Interviewer: The target is an Actinomycetota protein containing a HicB-like antitoxin domain, and the binder is a nanobody.

The target sequence is: MSGDQEIELIFEPQAEGGYSVYAPDLPGLHTQGEDMDDAFANAEEAVALYVEGLREDGESLDLGVIVRRRIKLPA

The starting nanobody is: QVQLVESGGGLVQAGGSLRLSCAASGNLRGSNLVGWYRQTPGSQRELVATIQYVYGRVAGNTNYVDSVKGRFTISGDNAKNTVYLQMSSLKPEDTAVYYCNLEKFISHDLPPDEYWGQGTQVTVSS

This is the structural model for those sequences.
């Protein structure tokens, strides 16, 4: 893996406050936080641990598999 | 595909301390939420504390139920794939069977897979 690569984090607001976080490119990654700063910090730690785990298992990260498209919501 | 083995329960006097251990084995890929629950006869299992693991490593995120805050500490040992619950200032109301639980997150759209240990009895005498 290269230190130049980036991945998308998805933050979902929770009804009780705070955010849950996942990354489409890292299956099974999940964390949460009480606010955006907390959730982002927890996500940074989770991503680092996930990537280190992949490296220790001798696995590669398969970036770019996910295809995203945009569509306009009807009025 | 994940096994949990608890240990460390026993009889202790009020004000005393115990350390529970939960050794995990199997596939710990991705994110896992590891925690301790407790149960008295006739009641549902109640959350005590949780700690986040990612790829078998402690992520530092912990949560506690209010009744144990300041008295119980959840922690992990990455080298042993083991989660601990350090219980201090024990009260008779802490008497219960304590269960280790692991939630394994597979996909954000699906509920996590759940795994439970066998339980370990903690008895706090006055």
């Amino acid at each position: 893996m290269s230190g130049d690569q980036e991945i998308e984090l998805i933050f979902e607001p929770q009804a009780e406050g705070g955010y849950s976080v996942y990354a489409p490119d890292l299956p099974g990654l999940h964390t949460q936080g009480e606010d955006m700063d907390d959730a982002f910090a927890n996500a940074e730690e989770a991503v680092a641990l996930y990537v280190e785990g992949l490296r220790e298992d001798g696995e590669s990260l398969d970036l770019g598999v996910i295809v995203r498209r945009r569509i306009k919501l009807p009025a | 595909q994940v096994q949990l083995v608890e240990s460390g329960g026993g009889l202790v006097q009020a004000g005393g301390s115990l350390r529970l251990s939960c050794a995990a084995s199997g596939n710990l890929r991705g994110s896992n939420l590891v925690g301790w629950y407790r149960q008295t006869p006739g009641s549902q299992r109640e959350l005590v504390a949780t700690i986040q693991y990612v790829y078998g490593r402690v992520a530092g995120n912990t949560n506690y139920v209010d009744s144990v805050k300041g008295r119980f500490t959840i922690s992990g040992d990455n080298a042993k794939n083991t989660v601990y619950l350090q219980m201090s200032s024990l009260k008779p109301e802490d008497t219960a069977v304590y269960y280790c639980n692991l939630e394994k997150f597979i996909s954000h759209d699906l509920p996590p897979d759940e795994y439970w240990g066998q339980g370990t009895q903690v008895t706090v005498s006055s």

Where do they meet?

Designer: The site spans the target's P27 to H30 loop, strand residues Y22, T31 and Q32, and a helical face from N42 to D57, with E59 just beyond. Numbering is sequential along each chain, without an antibody scheme. All structures and outcomes here are computed predictions rather than laboratory measurements.

Interviewer: What does Q52E do in CDR2?

Designer: The glutamine hydrogen-bonds to target T31 and the H30 backbone, and rests against T31. The variant ranks better and becomes the running best. Glutamate keeps both T31 contacts but loses the H30 bond, so the contacts don't explain the gain.

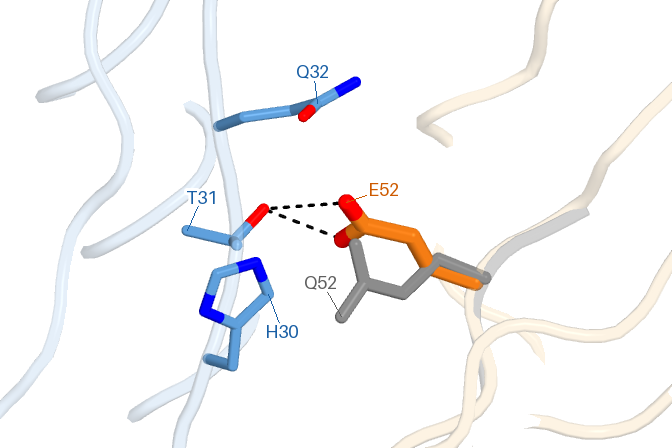
Binder Q52E near target H30, T31 and Q32, with the old side chain gray, the new one orange and target residues blue. These views use one predicted model apiece and draw its polar contacts as dashes; the description keeps to bonds found in a majority of the models.

Interviewer: And R29K, in CDR1?

Designer: In the running best, the arginine forms a salt bridge with target E59. Lysine ranks better and is carried forward. It makes the same bridge, so positive charge seems to suit this acidic spot, though lysine's advantage is unexplained.

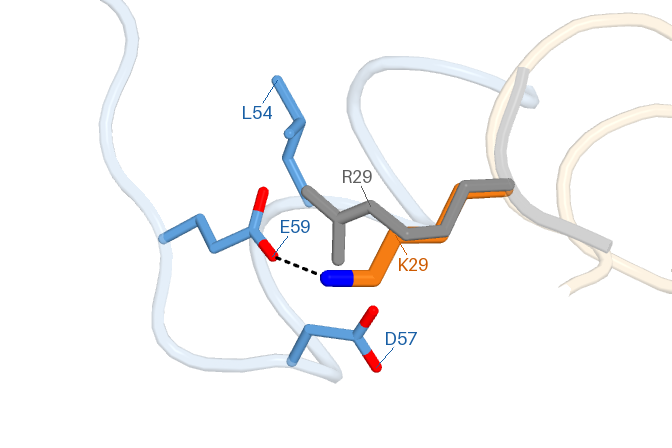
Binder R29K beside target L54, D57 and E59.

Interviewer: What about E52N with H108L?

Designer: Binder E52 touches and hydrogen-bonds to target T31, while H108 in CDR3 lies against target Y22. The pair ranks worse and is dropped. Asparagine bonds to target Q32 instead, and leucine still meets Y22. Binder N61 gains a bond to target T31, while binder A59 leaves target E45. Either mutation could be responsible.

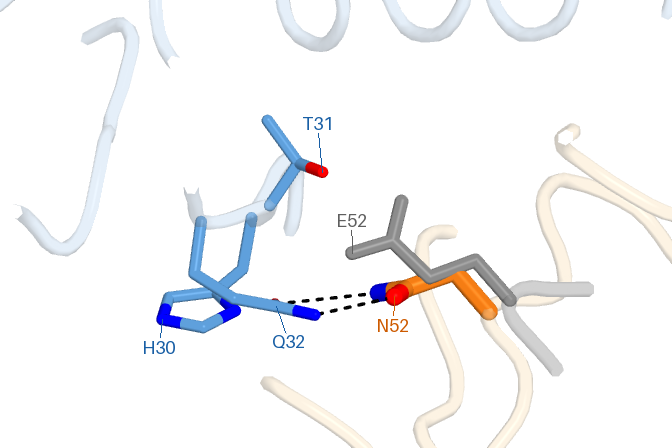
Binder E52N with target H30, T31 and Q32.

Interviewer: How does Y55E fare?

Designer: This CDR2 tyrosine covers Y50, G53 and L54 on the target helix. With glutamate, the design ranks worse. It retains the Y50 and G53 contacts but loses L54 and sits near target D57, so lost packing and charge repulsion probably both count.

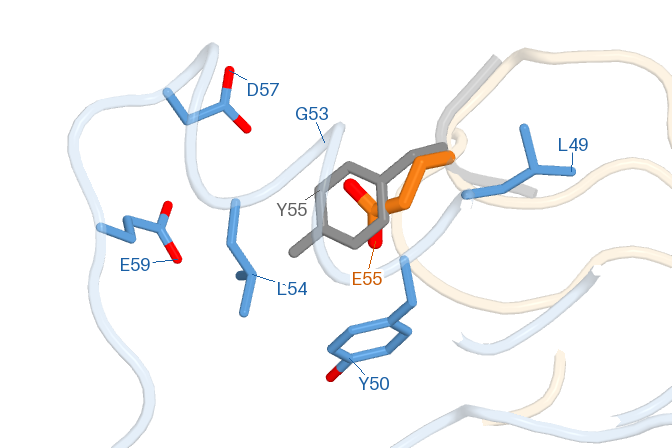
Binder Y55E facing target Y50, G53, L54 and D57.

Interviewer: Suppose G30R and R57K come together?

Designer: Binder G30 only grazes target G28 and Y50. Binder R57 lies along target L49 and E52, forming salt bridges with E52 and E56. This variant ranks better, and both mutations join the running best. Lysine preserves those contacts, while the new arginine packs against target P27, G28 and Y50. That added packing is a plausible cause, but neither mutation is tested alone.

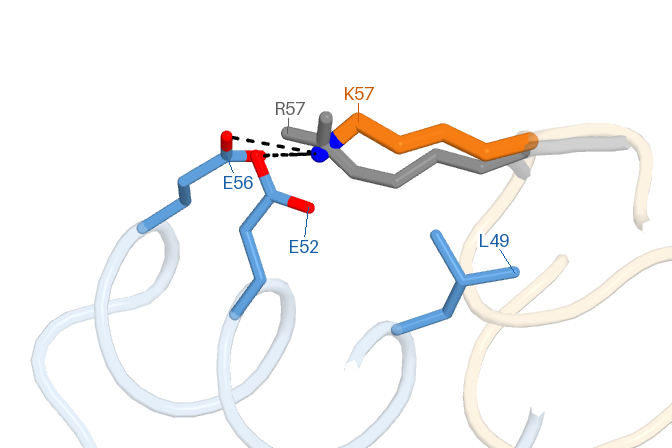
Binder R57K alongside target L49, E52 and E56.

Interviewer: What happens with V58A and E103K?

Designer: V58 in CDR2 brushes target L49, and E103 in CDR3 has no lasting target contact. Together the mutations rank far worse. Neither new residue engages the target steadily. Binder Y55 gains target L54, but binder R30 loses target G28 and Y50, and binder S31 loses its backbone-to-backbone bond with G28. The effect looks indirect, perhaps through altered loop shapes.

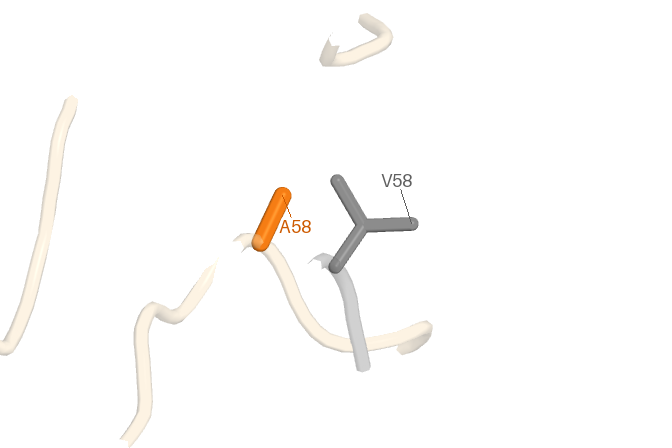
Binder V58A, with no target residue near enough to draw.

Interviewer: And R30G combined with H108Y?

Designer: Binder R30 contacts target P27, G28 and Y50, and binder H108 meets target Y22. The result ranks worse. Tyrosine keeps the Y22 contact, but glycine hardly reaches G28 and Y50, and binder A59 comes off target E45. This fits a useful role for the arginine, although the tyrosine may also matter.

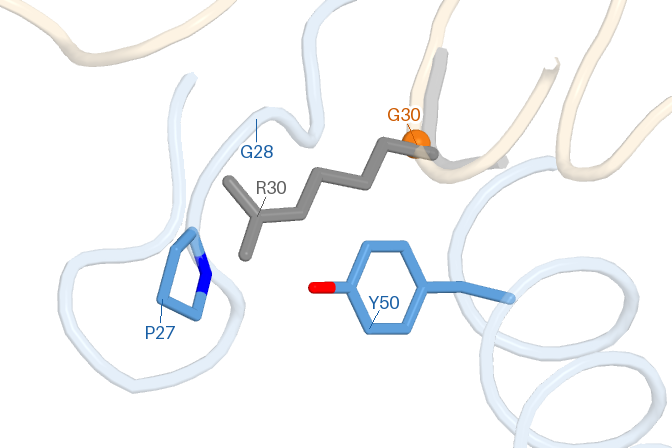
Binder R30G near target P27, G28 and Y50.

Interviewer: What of S31A with S107T?

Designer: S31 in CDR1 hydrogen-bonds to the target backbone at G28 and H30 and nestles against L29 and H30. S107 in CDR3 skims target G28. The variant ranks far worse, with no reliable placement on the target. Losing serine's hydroxyl at 31 may matter, but the threonine's effect can't be separated.

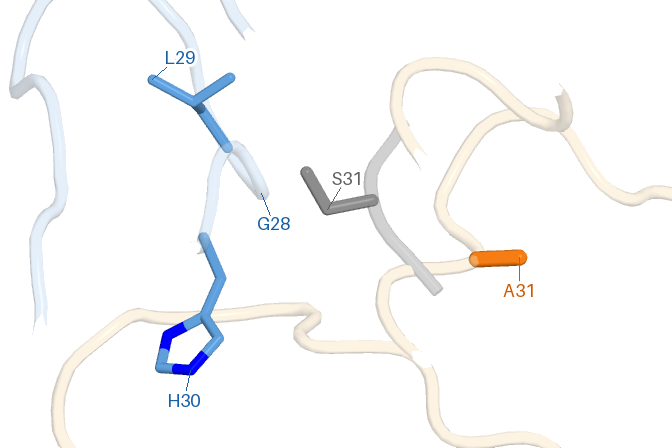
Binder S31A, overlaid on the earlier design's pose, with target G28, L29 and H30.

Interviewer: And S31M alone?

Designer: It replaces that same serine against target G28 to H30, and ranks far worse. Methionine makes only glancing contact with G28. Binder K29 loses its bridge to target E59, and binder R30 loses target G28 and Y50, although binder Y55 picks up target L54 and D57. The longer side chain probably doesn't fit, displacing CDR1.

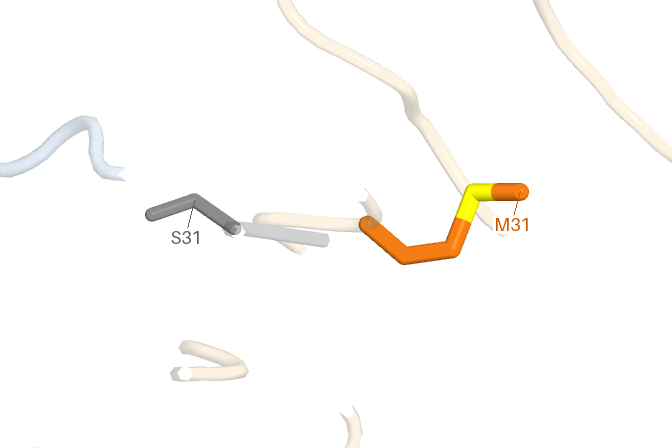
Binder S31M, with the old binder laid onto the new pose and no target residue within drawing range.

Interviewer: How about V58E with F105W?

Designer: Binder V58 lightly touches target L49, while F105 in CDR3 sits against target G28 and H30. This combination ranks far worse, and its pose is too uncertain to read contacts from. Tryptophan might crowd the loop, or the acidic helix might repel glutamate.

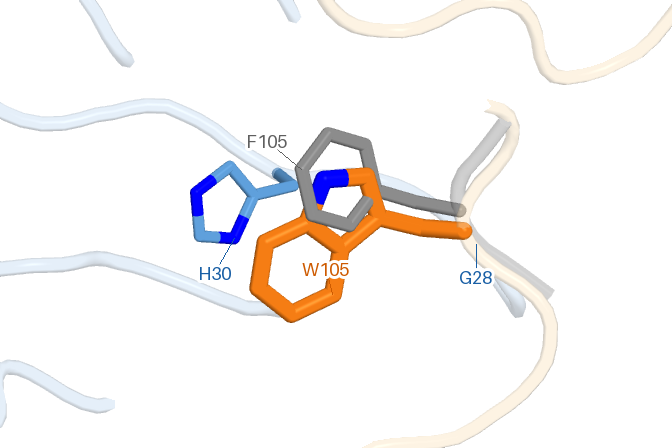
Binder F105W, superimposed on the earlier design's pose, beside target G28 and H30.

Interviewer: What if F105L accompanies S107F?

Designer: Binder F105 rests on target G28 and H30, with binder S107 just reaching G28. The design ranks far worse. Leucine keeps only H30, and the new phenylalanine finds no steady partner. Binder R30 loses its packing, while binder Y55 gains target L54 and D57. Either mutation may shift the nanobody away from the target loop.

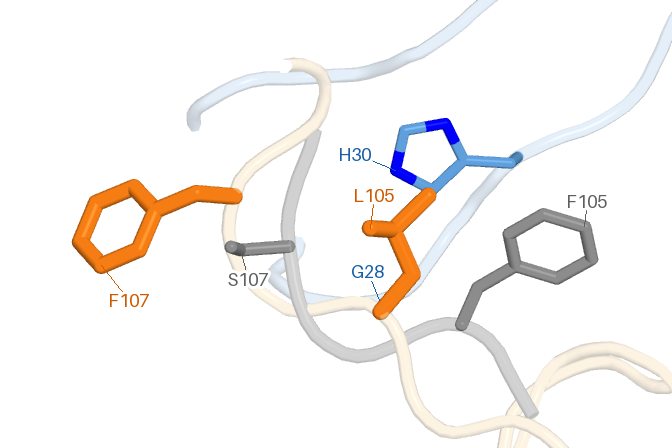
Binder F105L and S107F near target G28 and H30.

Interviewer: What do R30E and Y55E do together?

Designer: Binder R30 touches target P27, G28 and Y50, and binder Y55 now touches target Y50 and G53. The two glutamates rank far worse, leaving no dependable pose. They likely sacrifice packing while bringing negative charge to an already acidic surface.

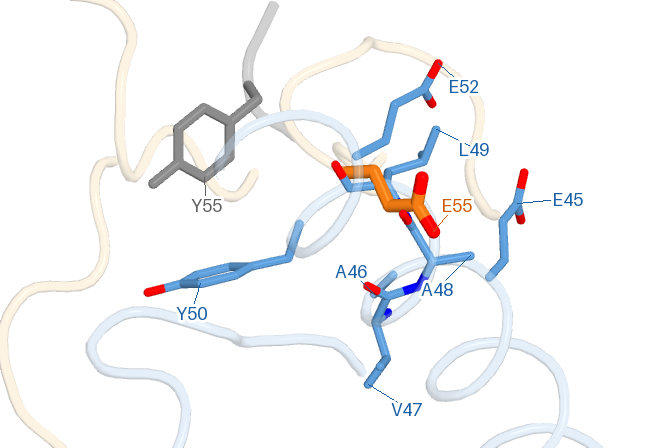
Binder Y55E, laid onto the earlier design's pose, near target residues including E45, L49, Y50 and E52.

Interviewer: And Y55G with V58T?

Designer: The tyrosine lies on target Y50 and G53, and the valine grazes target L49. This variant also ranks far worse and cannot be placed with confidence. Removing the ring is a likely cause, though threonine may contribute.

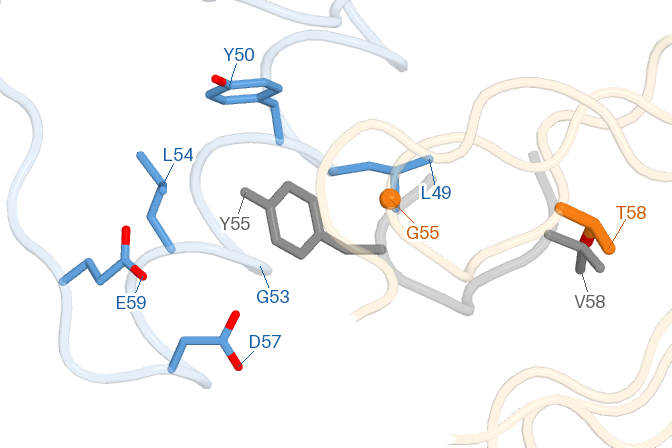
Binder Y55G and V58T by target L49, Y50, G53 and L54.

Interviewer: Where does K57Y land?

Designer: This CDR2 lysine packs against target L49 and E52 and pairs with the charges of E52 and E56. Tyrosine ranks far worse, with no trustworthy pose. A neutral ring cannot form those salt bridges, which may explain the drop.

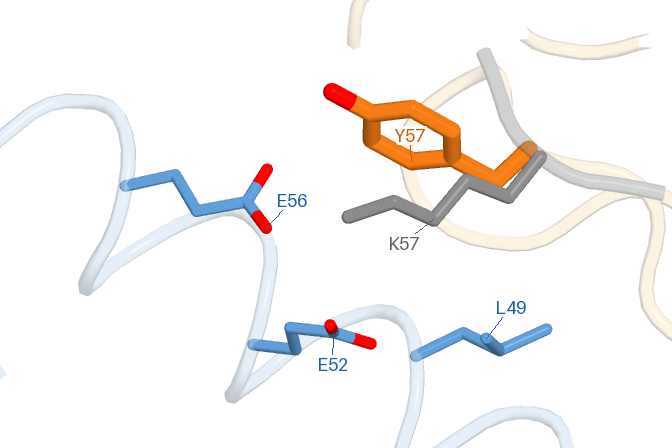
Binder K57Y, set onto the earlier design's pose, with target L49, E52 and E56.

Interviewer: And K57H?

Designer: The starting point is again lysine against target L49, E52 and E56. Histidine ranks far worse too, and its placement is unresolved. Being shorter and mostly uncharged, it presumably lacks the reach and charge that lysine and arginine share.

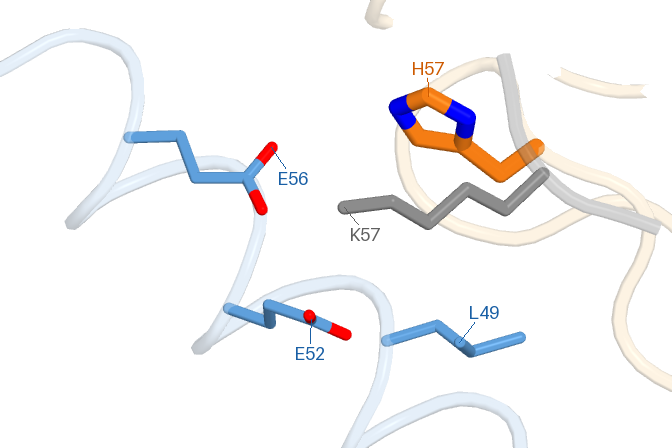
Binder K57H, overlaid on the earlier design's pose, near target L49, E52 and E56.

Interviewer: What does A59E do?

Designer: This CDR2 alanine sits against target E45. The mutation ranks far worse and yields no convincing pose. A larger, negative side chain probably both crowds and repels that glutamate.

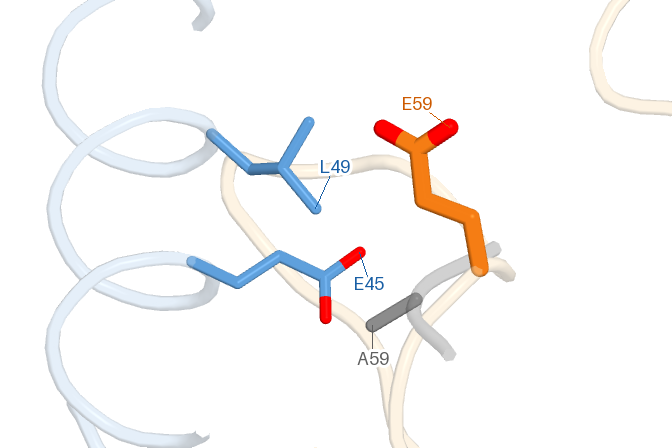
Binder A59E, superimposed on the earlier design's pose, beside target E45 and L49.

Interviewer: Which design is best overall?

Designer: The one carrying R29K, G30R, Q52E and R57K. It ranks far better than the start, with moderate confidence in its predicted interface.

Its sequence is: QVQLVESGGGLVQAGGSLRLSCAASGNLKRSNLVGWYRQTPGSQRELVATIEYVYGKVAGNTNYVDSVKGRFTISGDNAKNTVYLQMSSLKPEDTAVYYCNLEKFISHDLPPDEYWGQGTQVTVSS

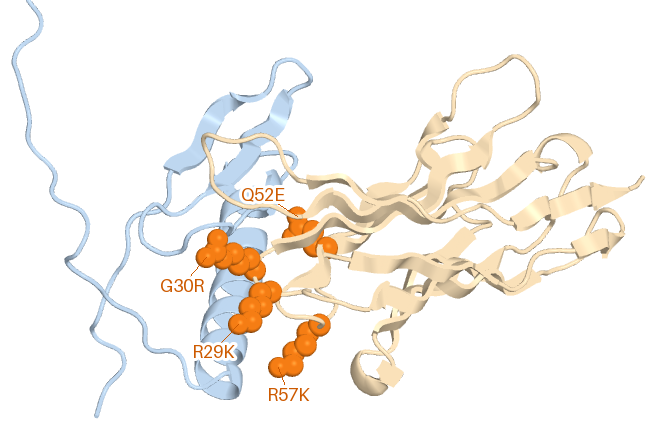
The final complex, with the target pale blue, the binder pale orange and side chains that differ from the start as orange spheres.

Interviewer: So what does this target want from a binder?

Designer: The predictions favor long, positive side chains facing its acidic patch: binder K29 toward target D57 and E59, and binder K57 toward target E52 and E56. Along the helix, they favor tyrosine at binder 55 for packing and a small alanine at 59. Around the target's G28 to H30 loop, they favor a small, hydrogen-bonding serine at binder 31, supported by arginine at 30 and phenylalanine at 105, though the evidence for those two comes from paired mutations.

Glutamate is favored at binder 52, opposite target T31, so the charge preference is local. The predictions argue against acidic residues at binder 55 and 59, bulk at 31 and losing the positive charge at 57. They also suggest caution at binder 58 and 103, where residues with little direct contact may help hold the loops in place.